Scientist: The target is the putative mRNA interferase YoeB from Ferruginivarius sediminum.

Target sequence: MRRVEFSSVARRQLARVAKKRPELLSAVFESVADLRLDPFGGLNKPEPLRGSYQGYWSIRLNKKDRLVYTVADDSILVYSVEGHYNDH

Starting minibinder: MSKEKKERILKEAEELYESFKEFFKEAKEKHGGLTLEEIEKLEEEEEDEGDREAYEAIREALENGESVFEYLEDEEKDFAEAYEAYVESLEKSQ

Here is the predicted structure of the unmutated complex.
């Protein structure tokens, strides 16, 4: 089963999120559990990103936030868990 | 929803939480005693954007009178509380 790793950006976001938006942290826990089962499909309905983000995937955590990640043979790297990259 | 899915989510959440406990332990050991000047130097020298942002947040905490160790302990405590609240709420959803 793939292990899940977090980038420096994602780790900083998670620390802030735990303090100020704990409901988003809950969404992250549930999403990661589903990503390990199927990082390319399933209930999360992941979408591959295009253009300058080619090679990245995203899933929707809520109305405003997406989890952005990449998949390797033995791991999933979460790049970010906060923000909608086109609306800020 | 199902007991099997609930158990799988709890297991994944526990594994993530243990990974972050180790991360905070290492961060406190490596950085907890650093001064404002030392943190500023790390921030300036860091090439990774995410790590530089982490040093920036620590620098701001130091400027407001916290130690690096205190800042990191507060972050770890907030993460632990959020994890525990999630586990409790998931267990009650059955």
């Amino acid at each position: 089963m793939r292990r899940v790793e977090f980038s420096s950006v994602a780790r900083r976001q998670l620390a802030r999120v735990a303090k100020k938006r704990p409901e988003l942290l809950s969404a992250v826990f549930e999403s990661v559990a589903d990503l390990r089962l199927d990082p390319f499909g399933g209930l999360n309905k992941p979408e591959p990103l295009r253009g300058s983000y080619q090679g990245y995937w995203s899933i929707r955590l809520n109305k405003k936030d997406r989890l952005v990640y990449t998949v390797a043979d033995d791991s999933i790297l979460v790049y970010s868990v906060e923000g909608h990259y086109n609306d800020h | 929803m199902s007991k099997e899915k609930k158990e799988r989510i709890l297991k994944e959440a526990e594994e993530l939480y243990e990974s972050f406990k180790e991360f905070f332990k290492e961060a406190k050991e490596k950085h907890g005693g650093l001064t404002l000047e030392e943190i500023e130097k790390l921030e300036e020298e860091e090439e990774d954007e995410g790590d530089r942002e982490a040093y920036e947040a620590i620098r701001e905490a130091l400027e407001n009178g916290e130690s690096v160790f205190e800042y990191l302990e507060d972050e770890e405590k907030d993460f632990a509380e959020a994890y525990e609240a999630y586990v409790e709420s998931l267990e009650k959803s059955q």

Colleague: The structures and binding effects are all computed estimates that experiments would have to confirm.

Scientist: Would A13L, in the binder's first helix, outcompete the starting design?

Colleague: No, it is predicted to lose. Alanine rests against the target's F29, whereas the leucine candidate has no reliable docked position. The larger side chain may not fit beside that ring.

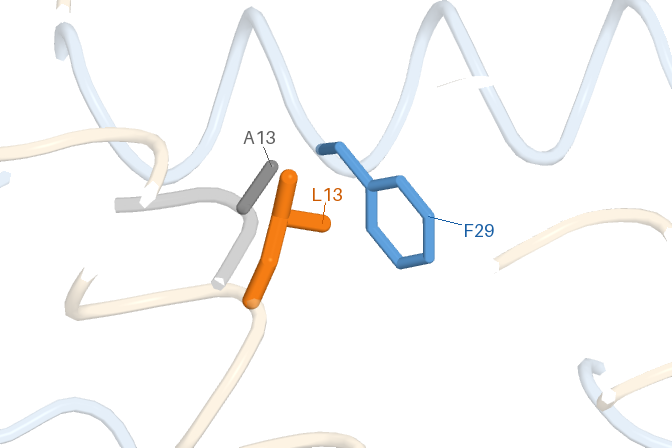
A13L beside the target's F29, with the old side chain gray, the new one orange and target residues blue. These views use one predicted model apiece and draw its polar contacts as dashes; a bond that most other predictions lack is treated as absent in the text.

Scientist: What do F20L, A54V and F79M, in helices 1, 3 and 4, together do to the strength of the complex?

Colleague: They weaken it in the prediction. In the parent sequence, F20 lies against the target's R11 and L14, F79 meets its L14, A18 and L25, and A54 grazes its R12. The candidate cannot be placed with confidence. Losing the aromatic rings may be costly, but the mutations' effects cannot be separated.

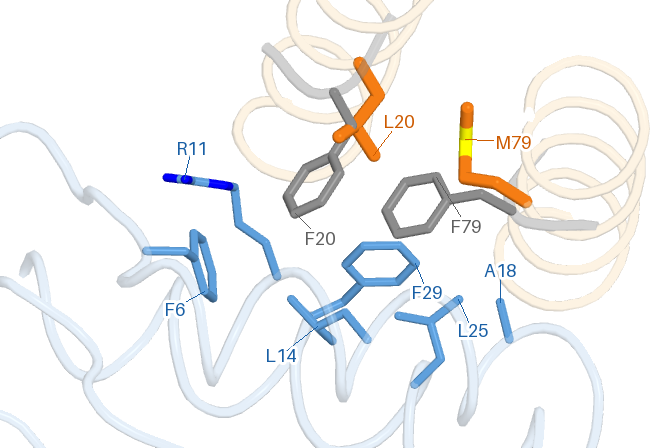
F20L and F79M laid onto the earlier pose, near the target's R11, L14, A18 and L25.

Scientist: Is the D78F candidate, altered in helix 4, going to bind worse?

Colleague: No, about equally, by the prediction. Both aspartate and phenylalanine lean on the target's K19, so a negative charge seems unnecessary there. We keep the parent sequence.

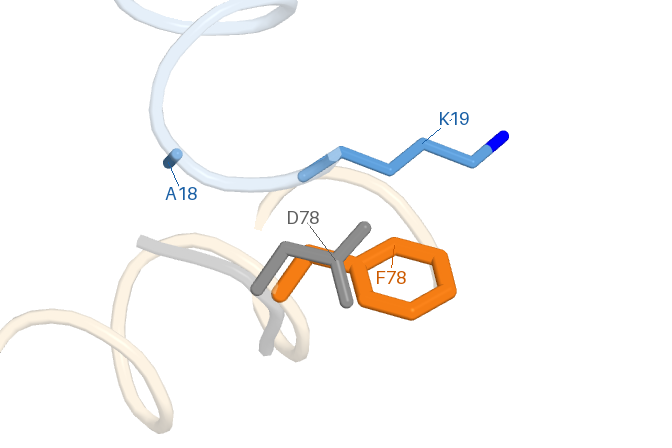
D78F with the target's A18 and K19.

Scientist: Does G50I, in helix 3, give better affinity?

Colleague: No, predicted affinity is about equal. Glycine has no consistent partner here. Isoleucine reaches the target's Q13, and the binder's D51 now touches the target's R12, but these contacts with polar residues apparently add little. The mutation is not kept.

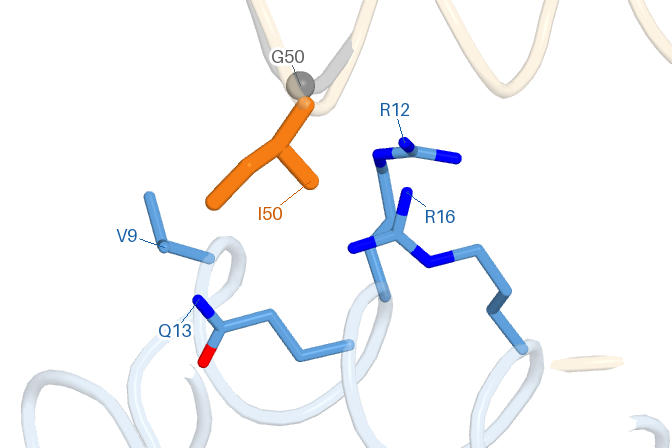
G50I with the target's V9, R12, Q13 and R16, the old binder laid onto the new pose.

Scientist: Would a candidate with K5R and E12D in helix 1, plus S89R in helix 4, outcompete the parent sequence?

Colleague: Yes, by a wide predicted margin. The binder's K5 only brushes the target's D34, while arginine forms a salt bridge with it. The shorter D12 keeps glutamate's salt bridge to the target's R36, though it leaves A33. R89 hydrogen-bonds to the target's S26, where serine had no steady partner. The new polar links may help, but no mutation can take the credit alone. This becomes the parent sequence.

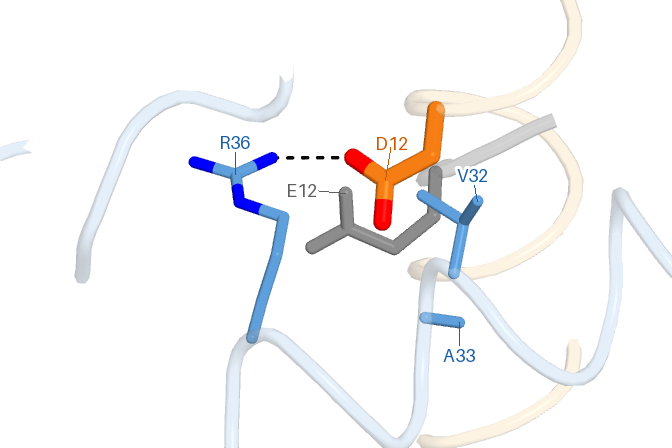
E12D with the target's V32, A33 and R36.

Scientist: What does R8V, in helix 1, do to the strength of the complex?

Colleague: It greatly weakens the modelled complex. Arginine extends to the target's L37, while valine touches A33 instead. The binder's Y86 also loses its hydrogen bond to the target's E30. A short, branched side chain probably lacks the reach and charge that suit this spot near the target's acidic D34.

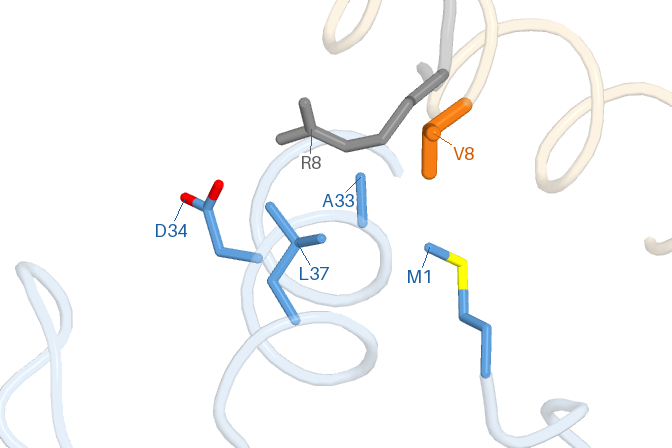
R8V with the target's M1, A33, D34 and L37.

Scientist: Is A13F, in helix 1, going to make it bind worse?

Colleague: Yes, far worse, as predicted. Phenylalanine adds the target's L25 to alanine's contact with F29, and new contacts appear elsewhere, including a salt bridge from binder E75 to target K19. However, the binder's Y83 and Y86 both come off F29, and Y86 stops nestling against the target's E30. Together with A13L, this suggests that bulk here crowds the fit around F29.

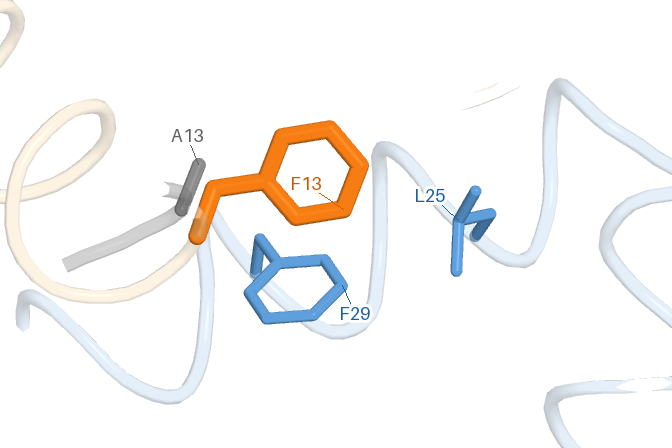
A13F with the target's L25 and F29.

Scientist: Do R8S in helix 1, and G50A and D51T in helix 3, give better affinity?

Colleague: No, poorer predicted affinity. Serine gives up arginine's contact with the target's L37 and only skims R36. In this model of the parent sequence, G50's backbone hydrogen-bonds to the target's R16 and D51 forms a salt bridge with its R12. Both links disappear, leaving glancing contacts. Shortening position 8 is a suspect, given R8V, but any of these mutations could contribute.

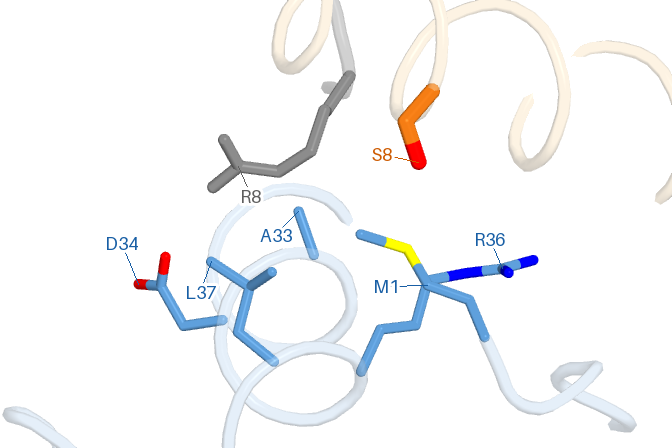
R8S with the target's A33, D34, R36 and L37.

Scientist: Would S19M, in helix 1, outcompete the parent sequence?

Colleague: Yes, it is expected to. Serine hardly reaches the target's R11, whereas methionine settles against F6 on a target strand. The binder's F20 joins it on F6, L16 gains the target's V32 and D12 gains its A33, although F23 leaves its R12. A long, flexible, nonpolar side chain plausibly completes a hydrophobic cluster around F6. We carry M19 forward.

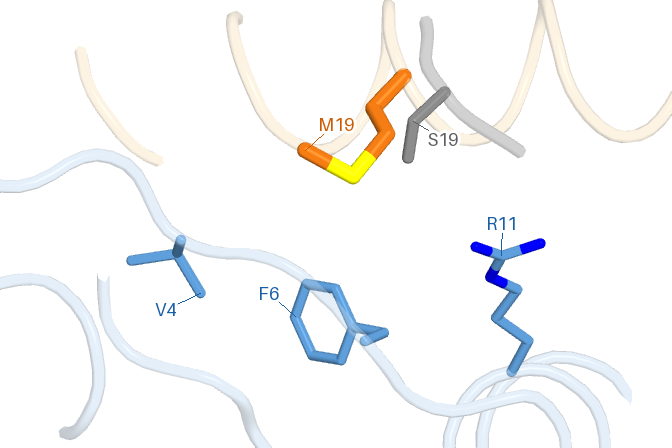
S19M with the target's V4, F6 and R11.

Scientist: What does L16P, in the middle of helix 1, do to the complex?

Colleague: It sharply lowers the predicted strength. Leucine spans the target's F6, F29 and V32, while proline retains the aromatic partners but loses V32. The hydrogen bond from binder Y86 to target E30 also goes. Proline is shorter and lacks the backbone NH that a helix needs, so it probably disturbs both packing and helix shape.

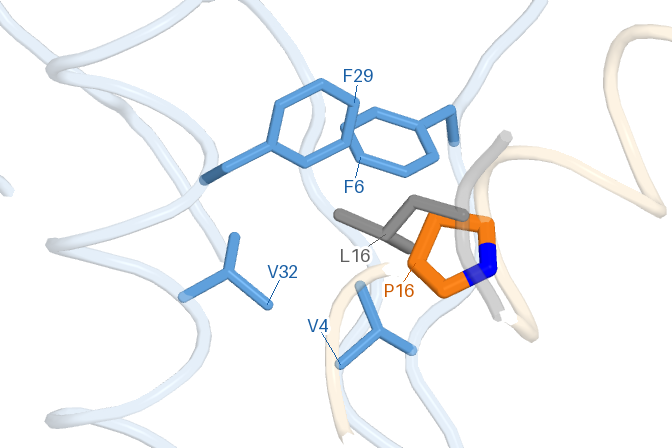
L16P with the target's V4, F6, F29 and V32.

Scientist: With R8E and M19E in helix 1 and A82L in helix 4, is the candidate going to bind worse?

Colleague: Yes, the prediction is much worse. In the parent sequence, R8 now forms a salt bridge with the target's D34, M19 covers its F6 and A82 sits against its A18. The candidate finds no dependable binding position. Charge repulsion at D34, an acid against F6 and crowding at A18 are all plausible, and this combination cannot distinguish them.

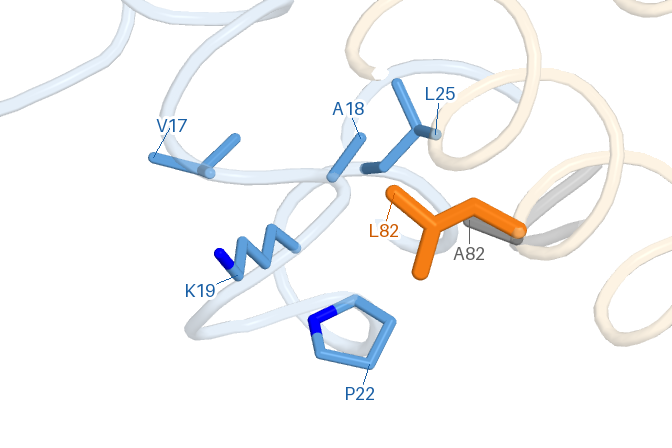
A82L laid onto the earlier pose, near the target's A18, K19, P22 and L25.

Scientist: Does F20A, in helix 1, give better affinity?

Colleague: No, far poorer computed affinity. The ring touches the target's F6, R11 and L14, and alanine holds none of them. The binder's L16, D48 and E49 also lose their respective contacts with the target's V32, S8 and V9. Binder F23 and D51 pick up target R12, the latter through a salt bridge, but that apparently cannot make up for a gap in the hydrophobic cluster.

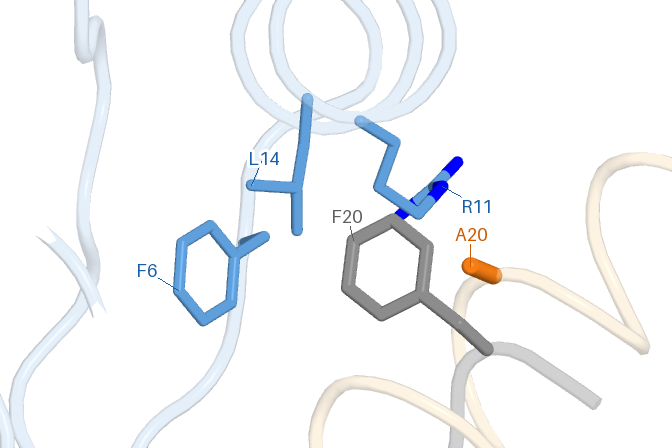
F20A with the target's F6, R11 and L14.

Scientist: Would F79Y, in helix 4, outcompete the parent sequence?

Colleague: No, it is predicted to lose heavily. Phenylalanine fits among the target's L14, A18 and L25, while tyrosine keeps only A18. Helix 1 contacts rearrange too: the binder's L16, for example, trades the target's V32 for L14, and F20 leaves its F6. The added hydroxyl probably suits this nonpolar patch poorly in both size and polarity.

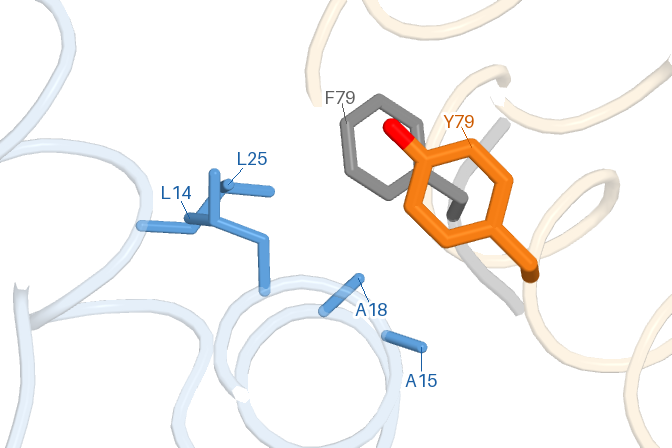
F79Y with the target's L14, A15, A18 and L25.

Scientist: What does Y71F, also in helix 4, do to the strength of the complex?

Colleague: It strengthens it in the prediction. Removing the hydroxyl leaves the ring just grazing the target's R12, as before, so the contacts do not explain the gain. F71 joins the parent sequence.

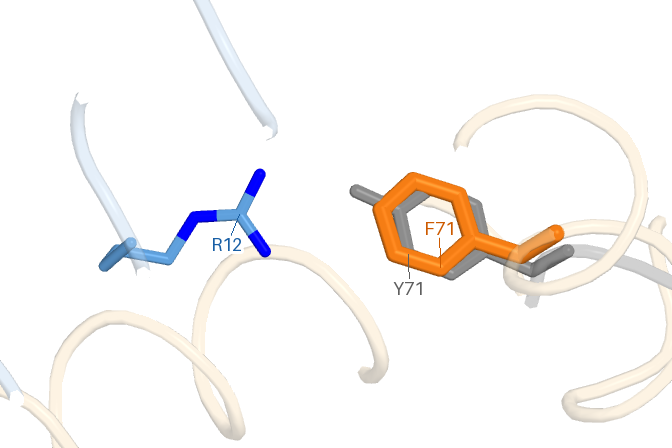
Y71F with the target's R12.

Scientist: Is D51T on its own, in helix 3, going to make it bind worse?

Colleague: No, it is expected to bind about equally. In this background, aspartate and threonine both make only passing contact with the target's S8, so the charge seems dispensable. The parent sequence stands.

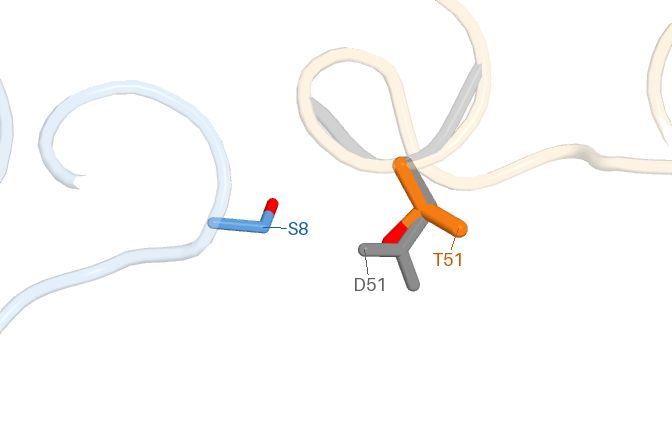
D51T with the target's S8.

Scientist: Does F79I, in helix 4, give better affinity?

Colleague: No, the modelled affinity is poorer. Isoleucine keeps the target's L25 and gains A15, but loses L14 and A18. Despite some new contacts nearby, the binder's L16, F20 and F23 lose the target's V32, F6 and R11, respectively. Taken with tyrosine's result, this suggests the patch favors a flat ring that is also fully nonpolar.

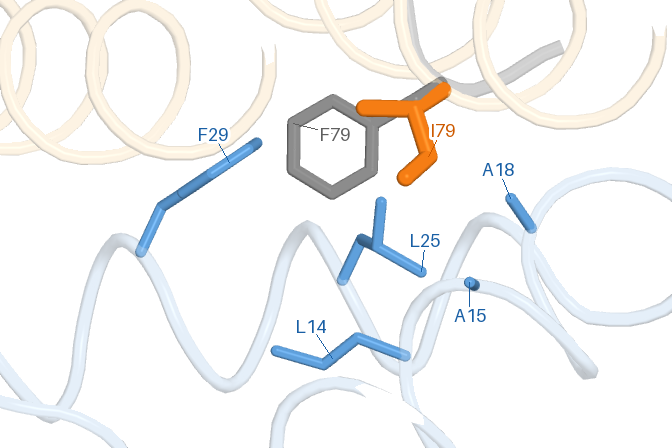
F79I with the target's L14, A15, A18, L25 and F29.

Scientist: Would E75A, in helix 4, outcompete the parent sequence?

Colleague: No, it should fall far behind, going by the prediction. Glutamate forms a salt bridge with the target's R12 and lies against its A15, while alanine has no lasting contact. Helix 1 changes partners as well, with binder F20 gaining target A15 and losing F6. The glutamate may help hold the binder in register against this basic helix.

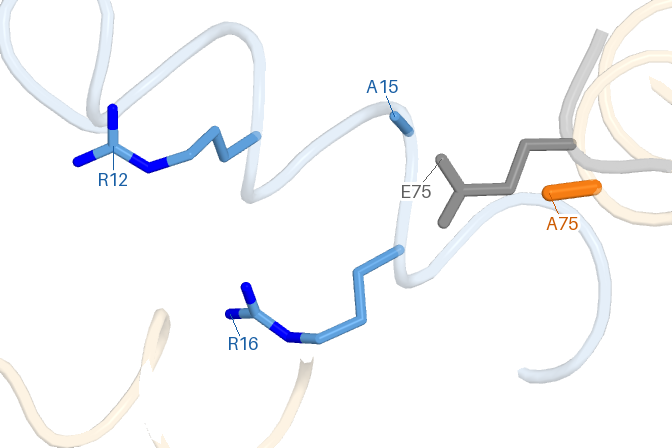
E75A with the target's R12, A15 and R16.

Scientist: What does R8K, in helix 1, do to the strength of the complex?

Colleague: Nothing notable is predicted. Lysine gives up arginine's salt bridge with the target's D34 and lies along its M1 and L37 instead. Given valine's result, a long, positive side chain may matter more than that particular bridge. We keep arginine.

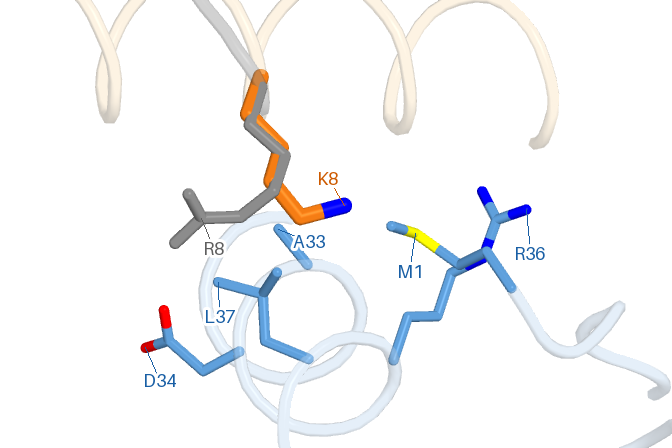
R8K with the target's M1, D34 and L37.

Scientist: Which design is best overall?

Colleague: The one carrying K5R, E12D, S89R, S19M and Y71F. It is predicted to bind far better than the start, with a confidently modelled interface.

Final sequence: MSKERKERILKDAEELYEMFKEFFKEAKEKHGGLTLEEIEKLEEEEEDEGDREAYEAIREALENGESVFEFLEDEEKDFAEAYEAYVERLEKSQ

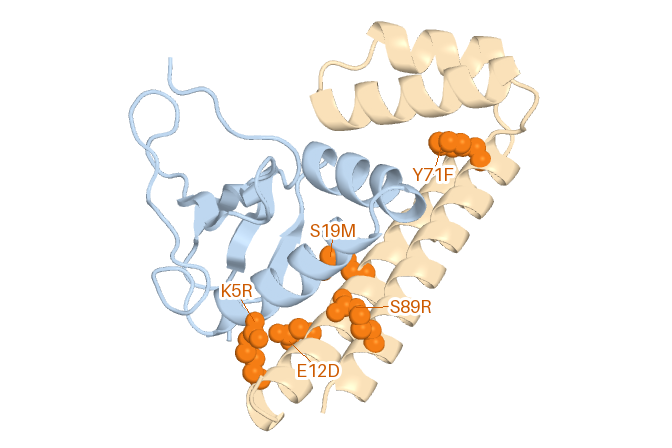
The final complex, with the target pale blue, the binder pale orange and side chains that differ from the start as orange spheres.

Scientist: What does this target want from a binder?

Colleague: The predictions favor a closely fitted hydrophobic center on binder helices 1 and 4. That means leucine at 16 against the target's V4, F6, F29 and V32, methionine at 19 on its F6, and phenylalanines at 20 and 79 around its L14. Position 13 does best as a small alanine, leaving room for the binder's Y83 and Y86 on the target's F29. Phenylalanine is also favored at 71, for unclear reasons.

Around that center, they favor complementary charges: long, basic side chains at binder positions 5 and 8 near the target's D34, acids at 12 and 15 facing its R36, and glutamate at 75 facing its R12. R5, D12 and R89 are supported only as a group, and R89 has no steady contact in the final model. Binder positions 50, 51 and 78 tolerate the single mutations tried.

The predictions argue against bulk at 13, proline at 16, short side chains at 8, alanine at 20 or 75, and either tyrosine or isoleucine at 79.